Target sequence: MSGTTRFKDLVIDAVDAGAAATFWSRVLGLTAEERPNGFVLIGEQPTDTVWINAVPEPHTVKNRVHLDVHVGSIRELTALGARVSDDRHRWTIMTDPDGQEFCAFVRDHDELPQLRMYELVVDCADPAAQARWWGDRFGVTAETDAGGWWWLDGDAVPWPLVFNPVPEPKTIKNRVHWDVIGDVDALVAAGATVLRPEGDDLRWSVLADPEGNEFCVFTDG

Starting binder sequence: MPFWPFKDHDGRKVLKELLSLIEEKGAKTDEEKLEVIEMVREKWEKIGITKEQVVAAIKARLQ

Folding the sequences together gives this model.
Amino acid sequence: MSGTTRFKDLVIDAVDAGAAATFWSRVLGLTAEERPNGFVLIGEQPTDTVWINAVPEPHTVKNRVHLDVHVGSIRELTALGARVSDDRHRWTIMTDPDGQEFCAFVRDHDELPQLRMYELVVDCADPAAQARWWGDRFGVTAETDAGGWWWLDGDAVPWPLVFNPVPEPKTIKNRVHWDVIGDVDALVAAGATVLRPEGDDLRWSVLADPEGNEFCVFTDG
Amino acid sequence: MPFWPFKDHDGRKVLKELLSLIEEKGAKTDEEKLEVIEMVREKWEKIGITKEQVVAAIKARLQ
């Protein structure tokens, strides 16, 4: 059963789903298609997929999950409505048009990939435990270095998942999460918590990982 | 956001290569390690990491 959970796709909640879909489809190099509660952003592989869900609640607390993206220039992003929050580092911390944080990594033009997703970063109380927990689910060995950061980087994930130590606790629902294909009972046995079970009108379950990060579980089929 | 200059894939790759090269060359003194750091200057400089940051990271990793 080790490695029987598979990454499915990424989900971003936004107040203005149309604006978010326009922004993220252009930033990531994906094609947006409208859906009843938002948009789906489509790429070459099924795991490139990003869902944009319309939600009523505004962004009020720093996201615990954020995207790192490849970009040709910061001006490309500001032209699309992003704003610079912090440029004191070799990457640029920005907010999207919905006010959600992300990090931009400038690349030479000939080094820009078609899919501009670089990595996904998760703020954690215990990055080692979180990276190992998710690594066991996906069948990827967790890695680390002297900085206290942990990550998963291997064939079972579409891009690196990075686990960042932070002192502050989770206080609200994450606006960014990922979906998996997996077995709810096996995930609960491994330490996940069911937040909302699958029902007649809901083809997935909502679980929380050991630190309370929400993720959705779909079954094959 | 906490800032570790080696947090992204490029930074992680450079740090791993530096540590491997230090071991390969058998660099044991601070002076020997600094020589190895200079040997690959273009790699860490290209991604915007400073020599001071590299030296600090090597000390933290090897202590």
């Amino acid at each position: 059963m080790s490695g029987t959970t598979r990454f499915k796709d990424l989900v971003i909640d936004a107040v203005d789903a149309g604006a978010a879909a326009t922004f993220w489809s252009r930033v990531l190099g994906l094609t947006a298609e409208e859906r009843p509660n938002g948009f789906v952003l489509i790429g070459e592989q099924p795991t490139d997929t990003v869902w944009i869900n319309a939600v009523p609640e505004p962004h009020t607390v720093k996201n615990r999950v954020h995207l790192d993206v490849h970009v040709g220039s910061i001006r490309e992003l500001t032209a699309l409505g992003a704003r610079v929050s912090d440029d004191r580092h070799r990457w640029t911390i920005m907010t999207d048009p919905d006010g959600q944080e992300f990090c931009a990594f400038v690349r030479d033009h000939d080094e820009l990939p078609q899919l501009r997703m670089y990595e996904l970063v998760v703020d954690c109380a215990d990055p080692a435990a979180q990276a190992r927990w998710w690594g066991d689910r996906f069948g990827v060995t967790a890695e680390t270095d002297a900085g206290g950061w942990w990550w998963l980087d291997g064939d079972a994930v579409p891009w690196p998942l990075v686990f960042n130590p932070v002192p502050e606790p989770k206080t609200i629902k994450n606006r960014v999460h990922w979906d998996v294909i997996g077995d709810v009972d096996a995930l609960v046995a491994a330490g996940a918590t069911v937040l909302r079970p699958e029902g007649d009108d809901l083809r997935w379950s909502v679980l929380a990982d050991p630190e309370g990060n929400e993720f959705c579980v779909f079954t094959d089929g | 956001m906490p800032f570790w200059p080696f947090k992204d894939h490029d930074g992680r790759k450079v740090l791993k290569e530096l540590l491997s090269l230090i071991e390969e060359k058998g660099a044991k003194t601070d002076e020997e390690k600094l020589e190895v750091i200079e040997m690959v200057r273009e790699k860490w400089e290209k991604i915007g990491i400073t020599k001071e940051q590299v030296v600090a990271a090597i000390k933290a990793r090897l202590q």

The target is a glyoxalase-like domain-containing protein from Actinomycetes, and the binder is a 63-residue minibinder. The site combines target strands, which carry F105, Y118, E119 and W151, with loops bearing charged residues (R90, R107, E111, D153) and a patch formed by A146, G147 and W149. The binder meets it mainly through its N-terminal loop and the start of helix 1, with further contacts around the end of helix 2 and from helix 3. All structures and mutation effects here are computed predictions rather than measurements.

## Design 1: R61A

Q: What's the verdict on R61A?

A: Neutral, with predicted binding about unchanged. Binder R61, in helix 3, rests against target A146, which the shorter alanine only grazes, while binder W4 picks up contact with target D145. The arginine seems dispensable here. The starting design remains the running best.

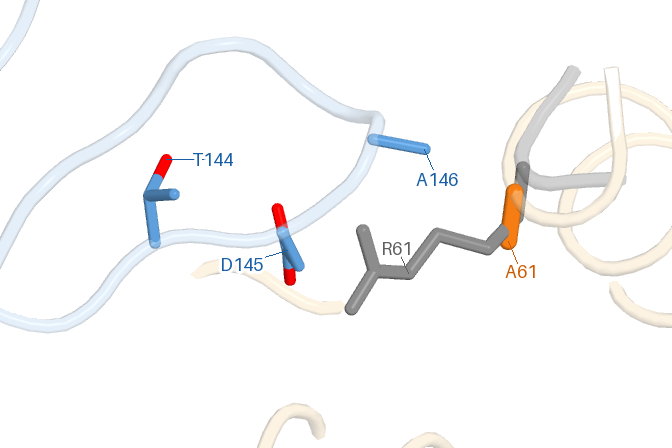
R61A near target T144, D145 and A146, with the old side chain in gray, the new one in orange and target residues in blue. Each close-up shows one of several predicted models, with close polar atoms joined by dashes; the text counts only contacts that most of the models share.

## Design 2: A60R

Q: What happens to binding in the A60R variant?

A: It is predicted to stay put. Binder A60, in helix 3, hardly reaches target A146, whereas arginine lies against it and hydrogen-bonds to its backbone. Binder W4 again gains target D145. The cost of ordering a long, flexible side chain may cancel these gains, and the mutation is not kept.

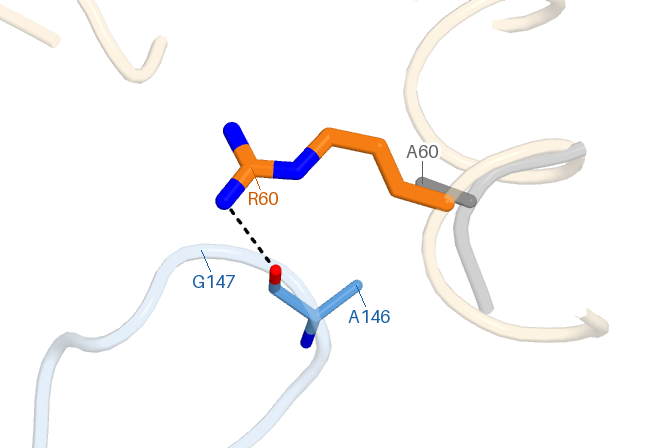
A60R beside target A146 and G147.

## Design 3: M1Q

Q: Does M1Q help, hurt, or come out neutral?

A: It is neutral in the prediction. At the binder's N-terminus, M1 nestles against target H66, I93 and C103, while the more polar glutamine merely brushes target K62 and I93. The methionine's packing apparently adds little, and the running best is unchanged.

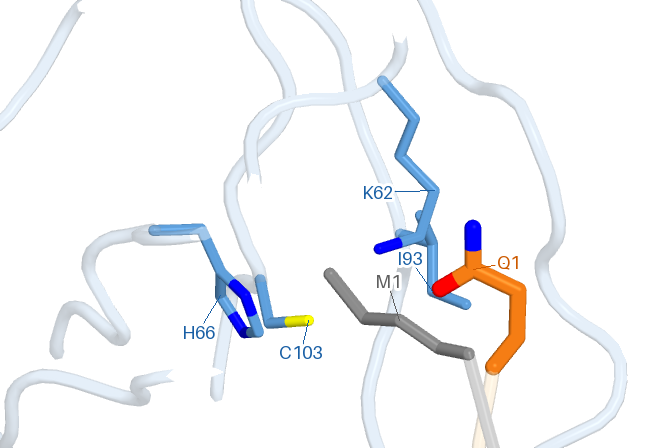
M1Q with target K62, H66, I93 and C103.

## Design 4: D8W

Q: Gain, loss or no change from D8W?

A: A predicted loss. Binder D8, in the loop before helix 1, forms a salt bridge with target R90, sits against target F105 and Y118, and hydrogen-bonds to that tyrosine. The variant cannot be placed reliably, so its contacts are unknown. Tryptophan removes the charge and adds bulk, either of which could be responsible. D8 stays.

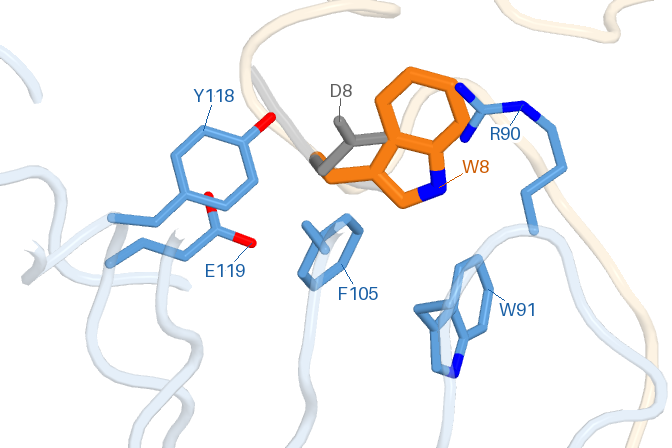
D8W among target R90, W91, F105, Y118 and E119.

## Design 5: H9K

Q: Does the H9K variant retain, exceed, or fall short of the binding of the running best?

A: It is predicted to exceed it. Binder H9, at the start of helix 1, leans on target Y118 and makes backbone hydrogen bonds with target Y118 and E119. Lysine preserves these and adds a salt bridge to target D153, while binder W4 gains target D145. The W4 contact also appears in neutral designs, so lysine's reach and positive charge are the likelier explanation. H9K is carried forward as the running best.

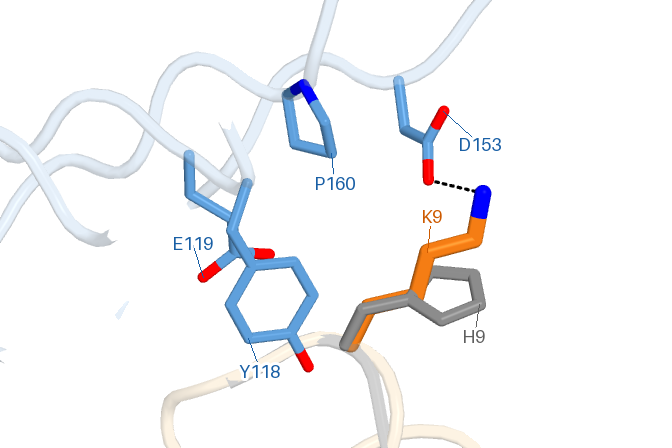
H9K with target Y118, E119, D153 and P160.

## Design 6: D10E

Q: Does D10E strengthen the binder's hold on the target?

A: No, predicted binding gets much weaker. Binder D10, in helix 1, makes a salt bridge with target R107 and a backbone hydrogen bond with target Y118. With glutamate, no dependable binding arrangement emerges. Since the charge is the same, aspartate's shorter length probably matters. D10 is retained.

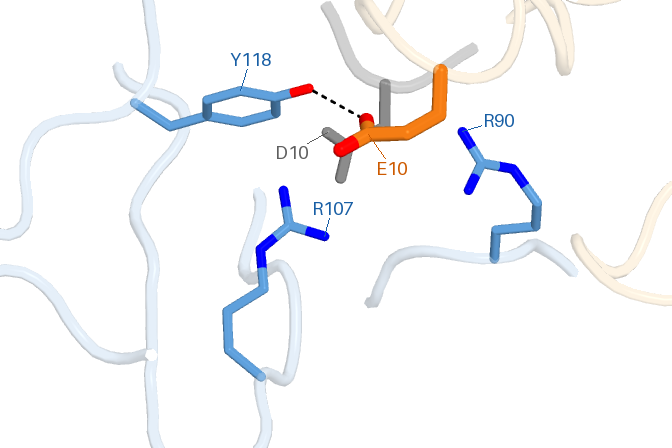
D10E near target R90, R107 and Y118.

## Design 7: M1Q

Q: What's the verdict on M1Q, now alongside H9K?

A: Strongly unfavourable, with far weaker predicted binding. In the running best, binder M1 only skims target W149 and P165, and the glutamine variant's placement is uncertain. Such faint contacts do not explain the drop. M1Q is rejected, and its contrast with design 3 shows that a mutation's effect can depend on the rest of the sequence.

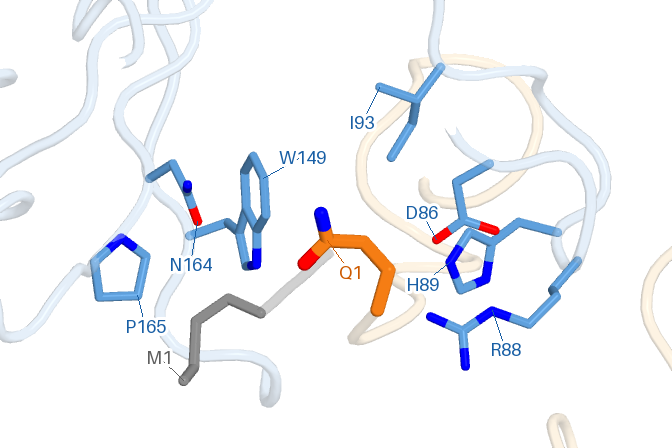
M1Q, with the variant overlaid on the earlier design's pose, near target H89, I93, W149, N164 and P165.

## Design 8: I49Q

Q: What happens to binding in the I49Q variant?

A: It is expected to go down. Binder I49, in the loop after helix 2, lies against target R90. Glutamine does too, and binder I47 also gains packing there, so the contacts alone do not account for the loss. A nonpolar side chain may better suit the arginine's hydrocarbon stem. I49 stays.

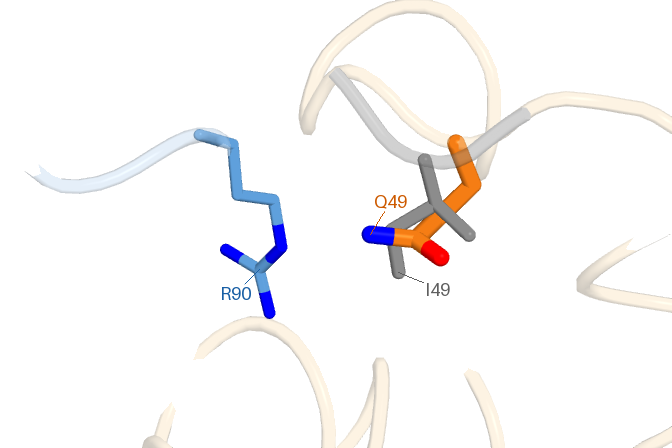
I49Q beside target R90.

## Design 9: R61A

Q: With H9K in place, does R61A help, hurt, or come out neutral?

A: It helps predicted binding. As in design 1, alanine gives up most of this helix 3 position's contact with target A146, but now binder I47 gains packing against target R90. The binder may settle a little differently, although the same gain accompanies a loss in design 8 and cannot be the whole story. H9K/R61A becomes the running best.

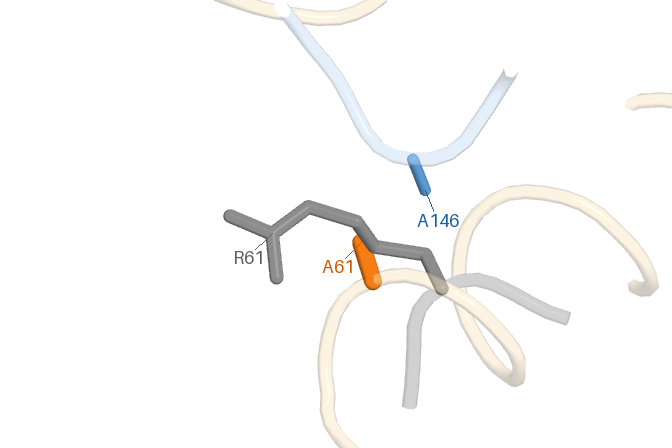
R61A next to target A146.

## Design 10: K46I

Q: Gain, loss or no change from K46I?

A: A loss in computed binding. Binder K46, in helix 2, forms a salt bridge with target E111. Isoleucine finds no lasting partner, and neighbouring binder I47 loses its packing on target R90. The charge pair plausibly holds this end of the helix in place, and K46 is kept.

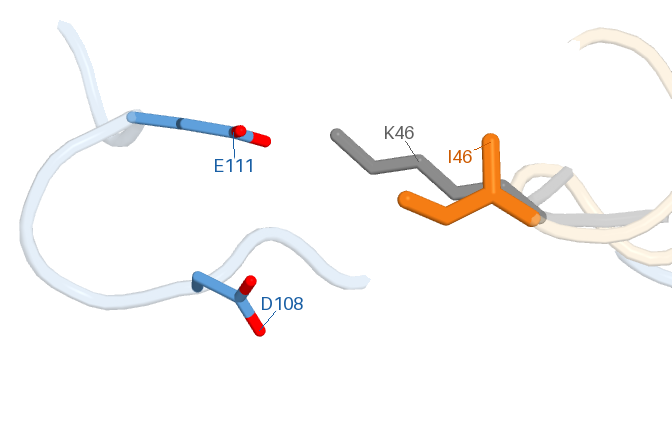
K46I with target D108 and E111.

## Design 11: D8Y

Q: Does the D8Y variant retain, exceed, or fall short of the binding of the running best?

A: It is predicted to fall far short. Tyrosine cannot reproduce the salt bridge from binder D8 to target R90, and its ring may crowd the space beside target F105 and Y118. No trustworthy pose is available to check this. Both aromatic replacements lose, suggesting that this loop position suits a small acid. D8 stays.

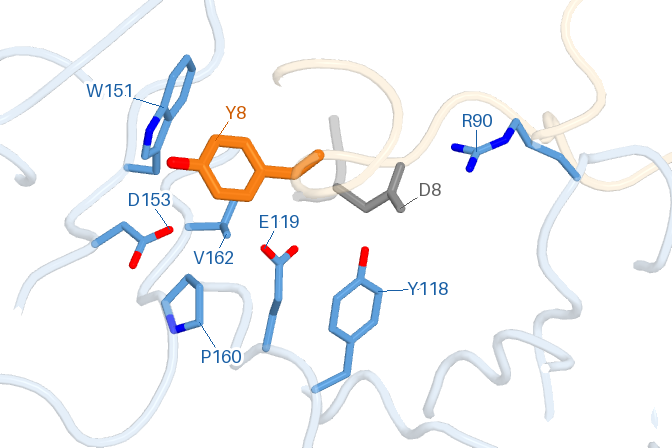
D8Y, with the variant overlaid on the earlier design's pose, near target R90, Y118, E119 and W151.

## Design 12: R12V

Q: Does R12V strengthen binding to the target?

A: No, modelled binding is far weaker. Binder R12, in helix 1, pairs its charge with target E119 and lies against target W151. The variant has no well-defined placement, but short, uncharged valine cannot form the salt bridge and probably loses the packing too. It is not carried forward.

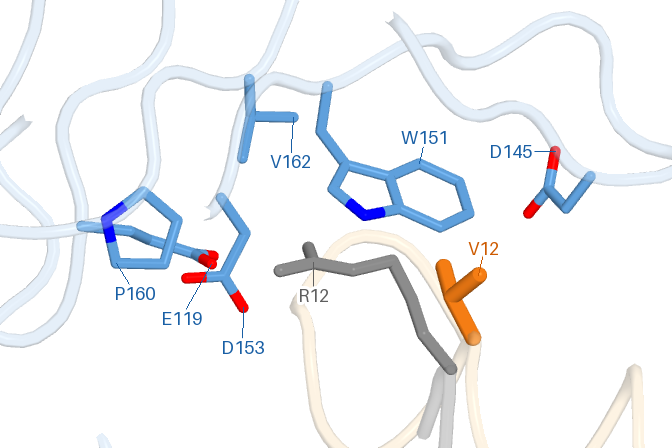
R12V near target E119, D145, W151 and D153.

## Design 13: F3S

Q: What's the verdict on F3S?

A: Neutral, with about the same predicted binding. Binder F3, in the N-terminal loop, sets its ring against target H89 and W91, which serine scarcely reaches. That aromatic contact seems to contribute little in this arrangement. The running best keeps F3.

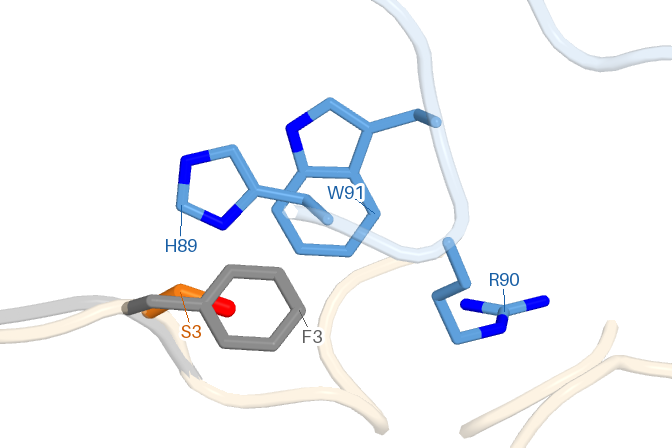
F3S with target H89, R90 and W91.

## Design 14: R12K

Q: What happens to binding in the R12K variant?

A: It is predicted to drop sharply. Lysine keeps the positive charge in helix 1, yet the variant yields no reliable pose. Taken with R12V, this suggests that arginine's flat guanidinium group matters, since it can both pair with target E119 and lie against target W151. R12 remains.

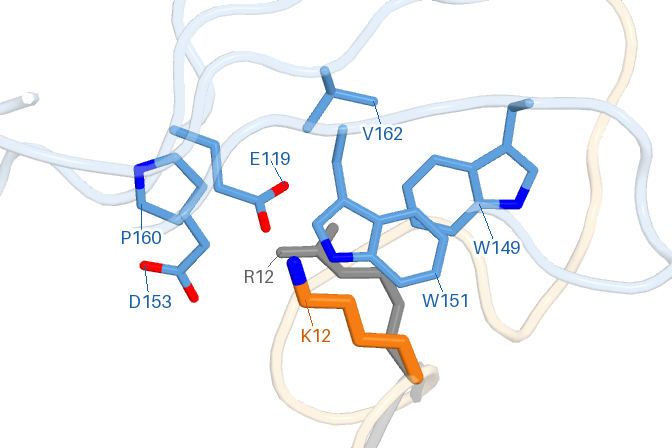
R12K near target E119, W149, W151 and D153.

## Design 15: M1N

Q: Does M1N help, hurt, or come out neutral?

A: It helps greatly in the prediction. In the running best, binder M1 has no persistent target contact, whereas asparagine hydrogen-bonds to the backbone of target G147 and rests on target W149. Binder F3 moves from target H89 and W91 to target A146, G147 and W149, and binder W4 loses a hydrogen bond to target D145. The short amide may anchor a loose terminus and favour a better loop arrangement. M1N is kept.

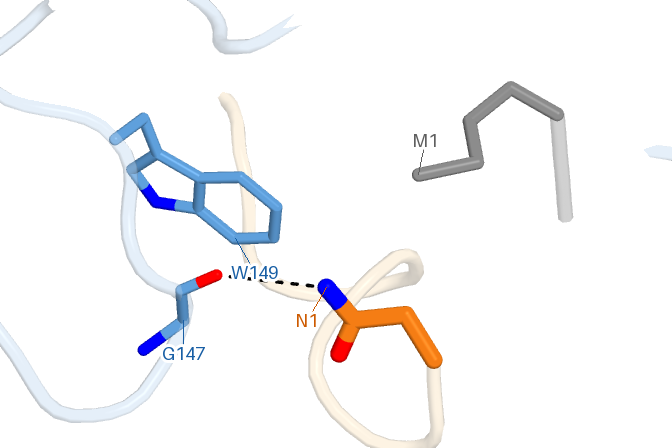
M1N, with the old binder overlaid on the new pose, beside target G147 and W149.

## What the target wants

The best design overall is M1N/H9K/R61A, with a confidently modelled interface and far better predicted binding than the start.

Final sequence: NPFWPFKDKDGRKVLKELLSLIEEKGAKTDEEKLEVIEMVREKWEKIGITKEQVVAAIKAALQ

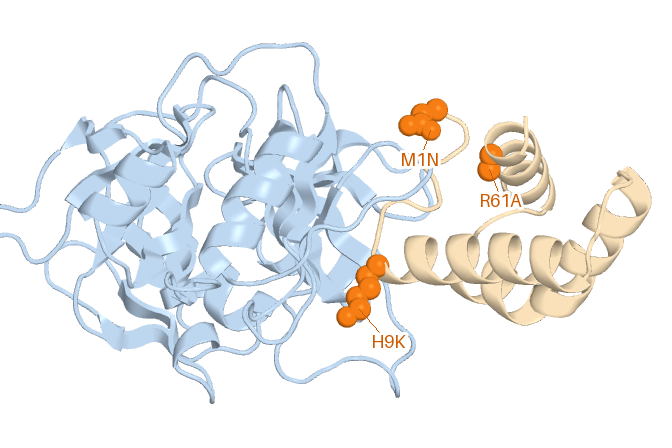
The whole final complex, with the target in pale blue, the binder in pale orange and the side chains that differ from the start as orange spheres.

The predictions favour a closely fitted set of binder charges around target Y118: aspartate at 8 for target R90, lysine at 9 for target D153, aspartate at 10 for target R107, and arginine at 12 for target E119 and W151. Supporting these, they favour lysine at binder position 46 for target E111 and nonpolar isoleucine at 49 against target R90.

At the binder's ends, preferences depend on context. Alanine at 61 is favoured once K9 is present, and with both in place, so is asparagine at 1, next to target G147 and W149. Positions 3 and 60 tolerate the mutations tried, though F3 is untested in its final arrangement.

The predictions argue against aromatic bulk at 8, valine at 12, isoleucine at 46, glutamine at 49 and, alongside K9, glutamine at 1. Even D10E and R12K fare much worse, so this site appears to need matching side-chain length and shape as well as charge.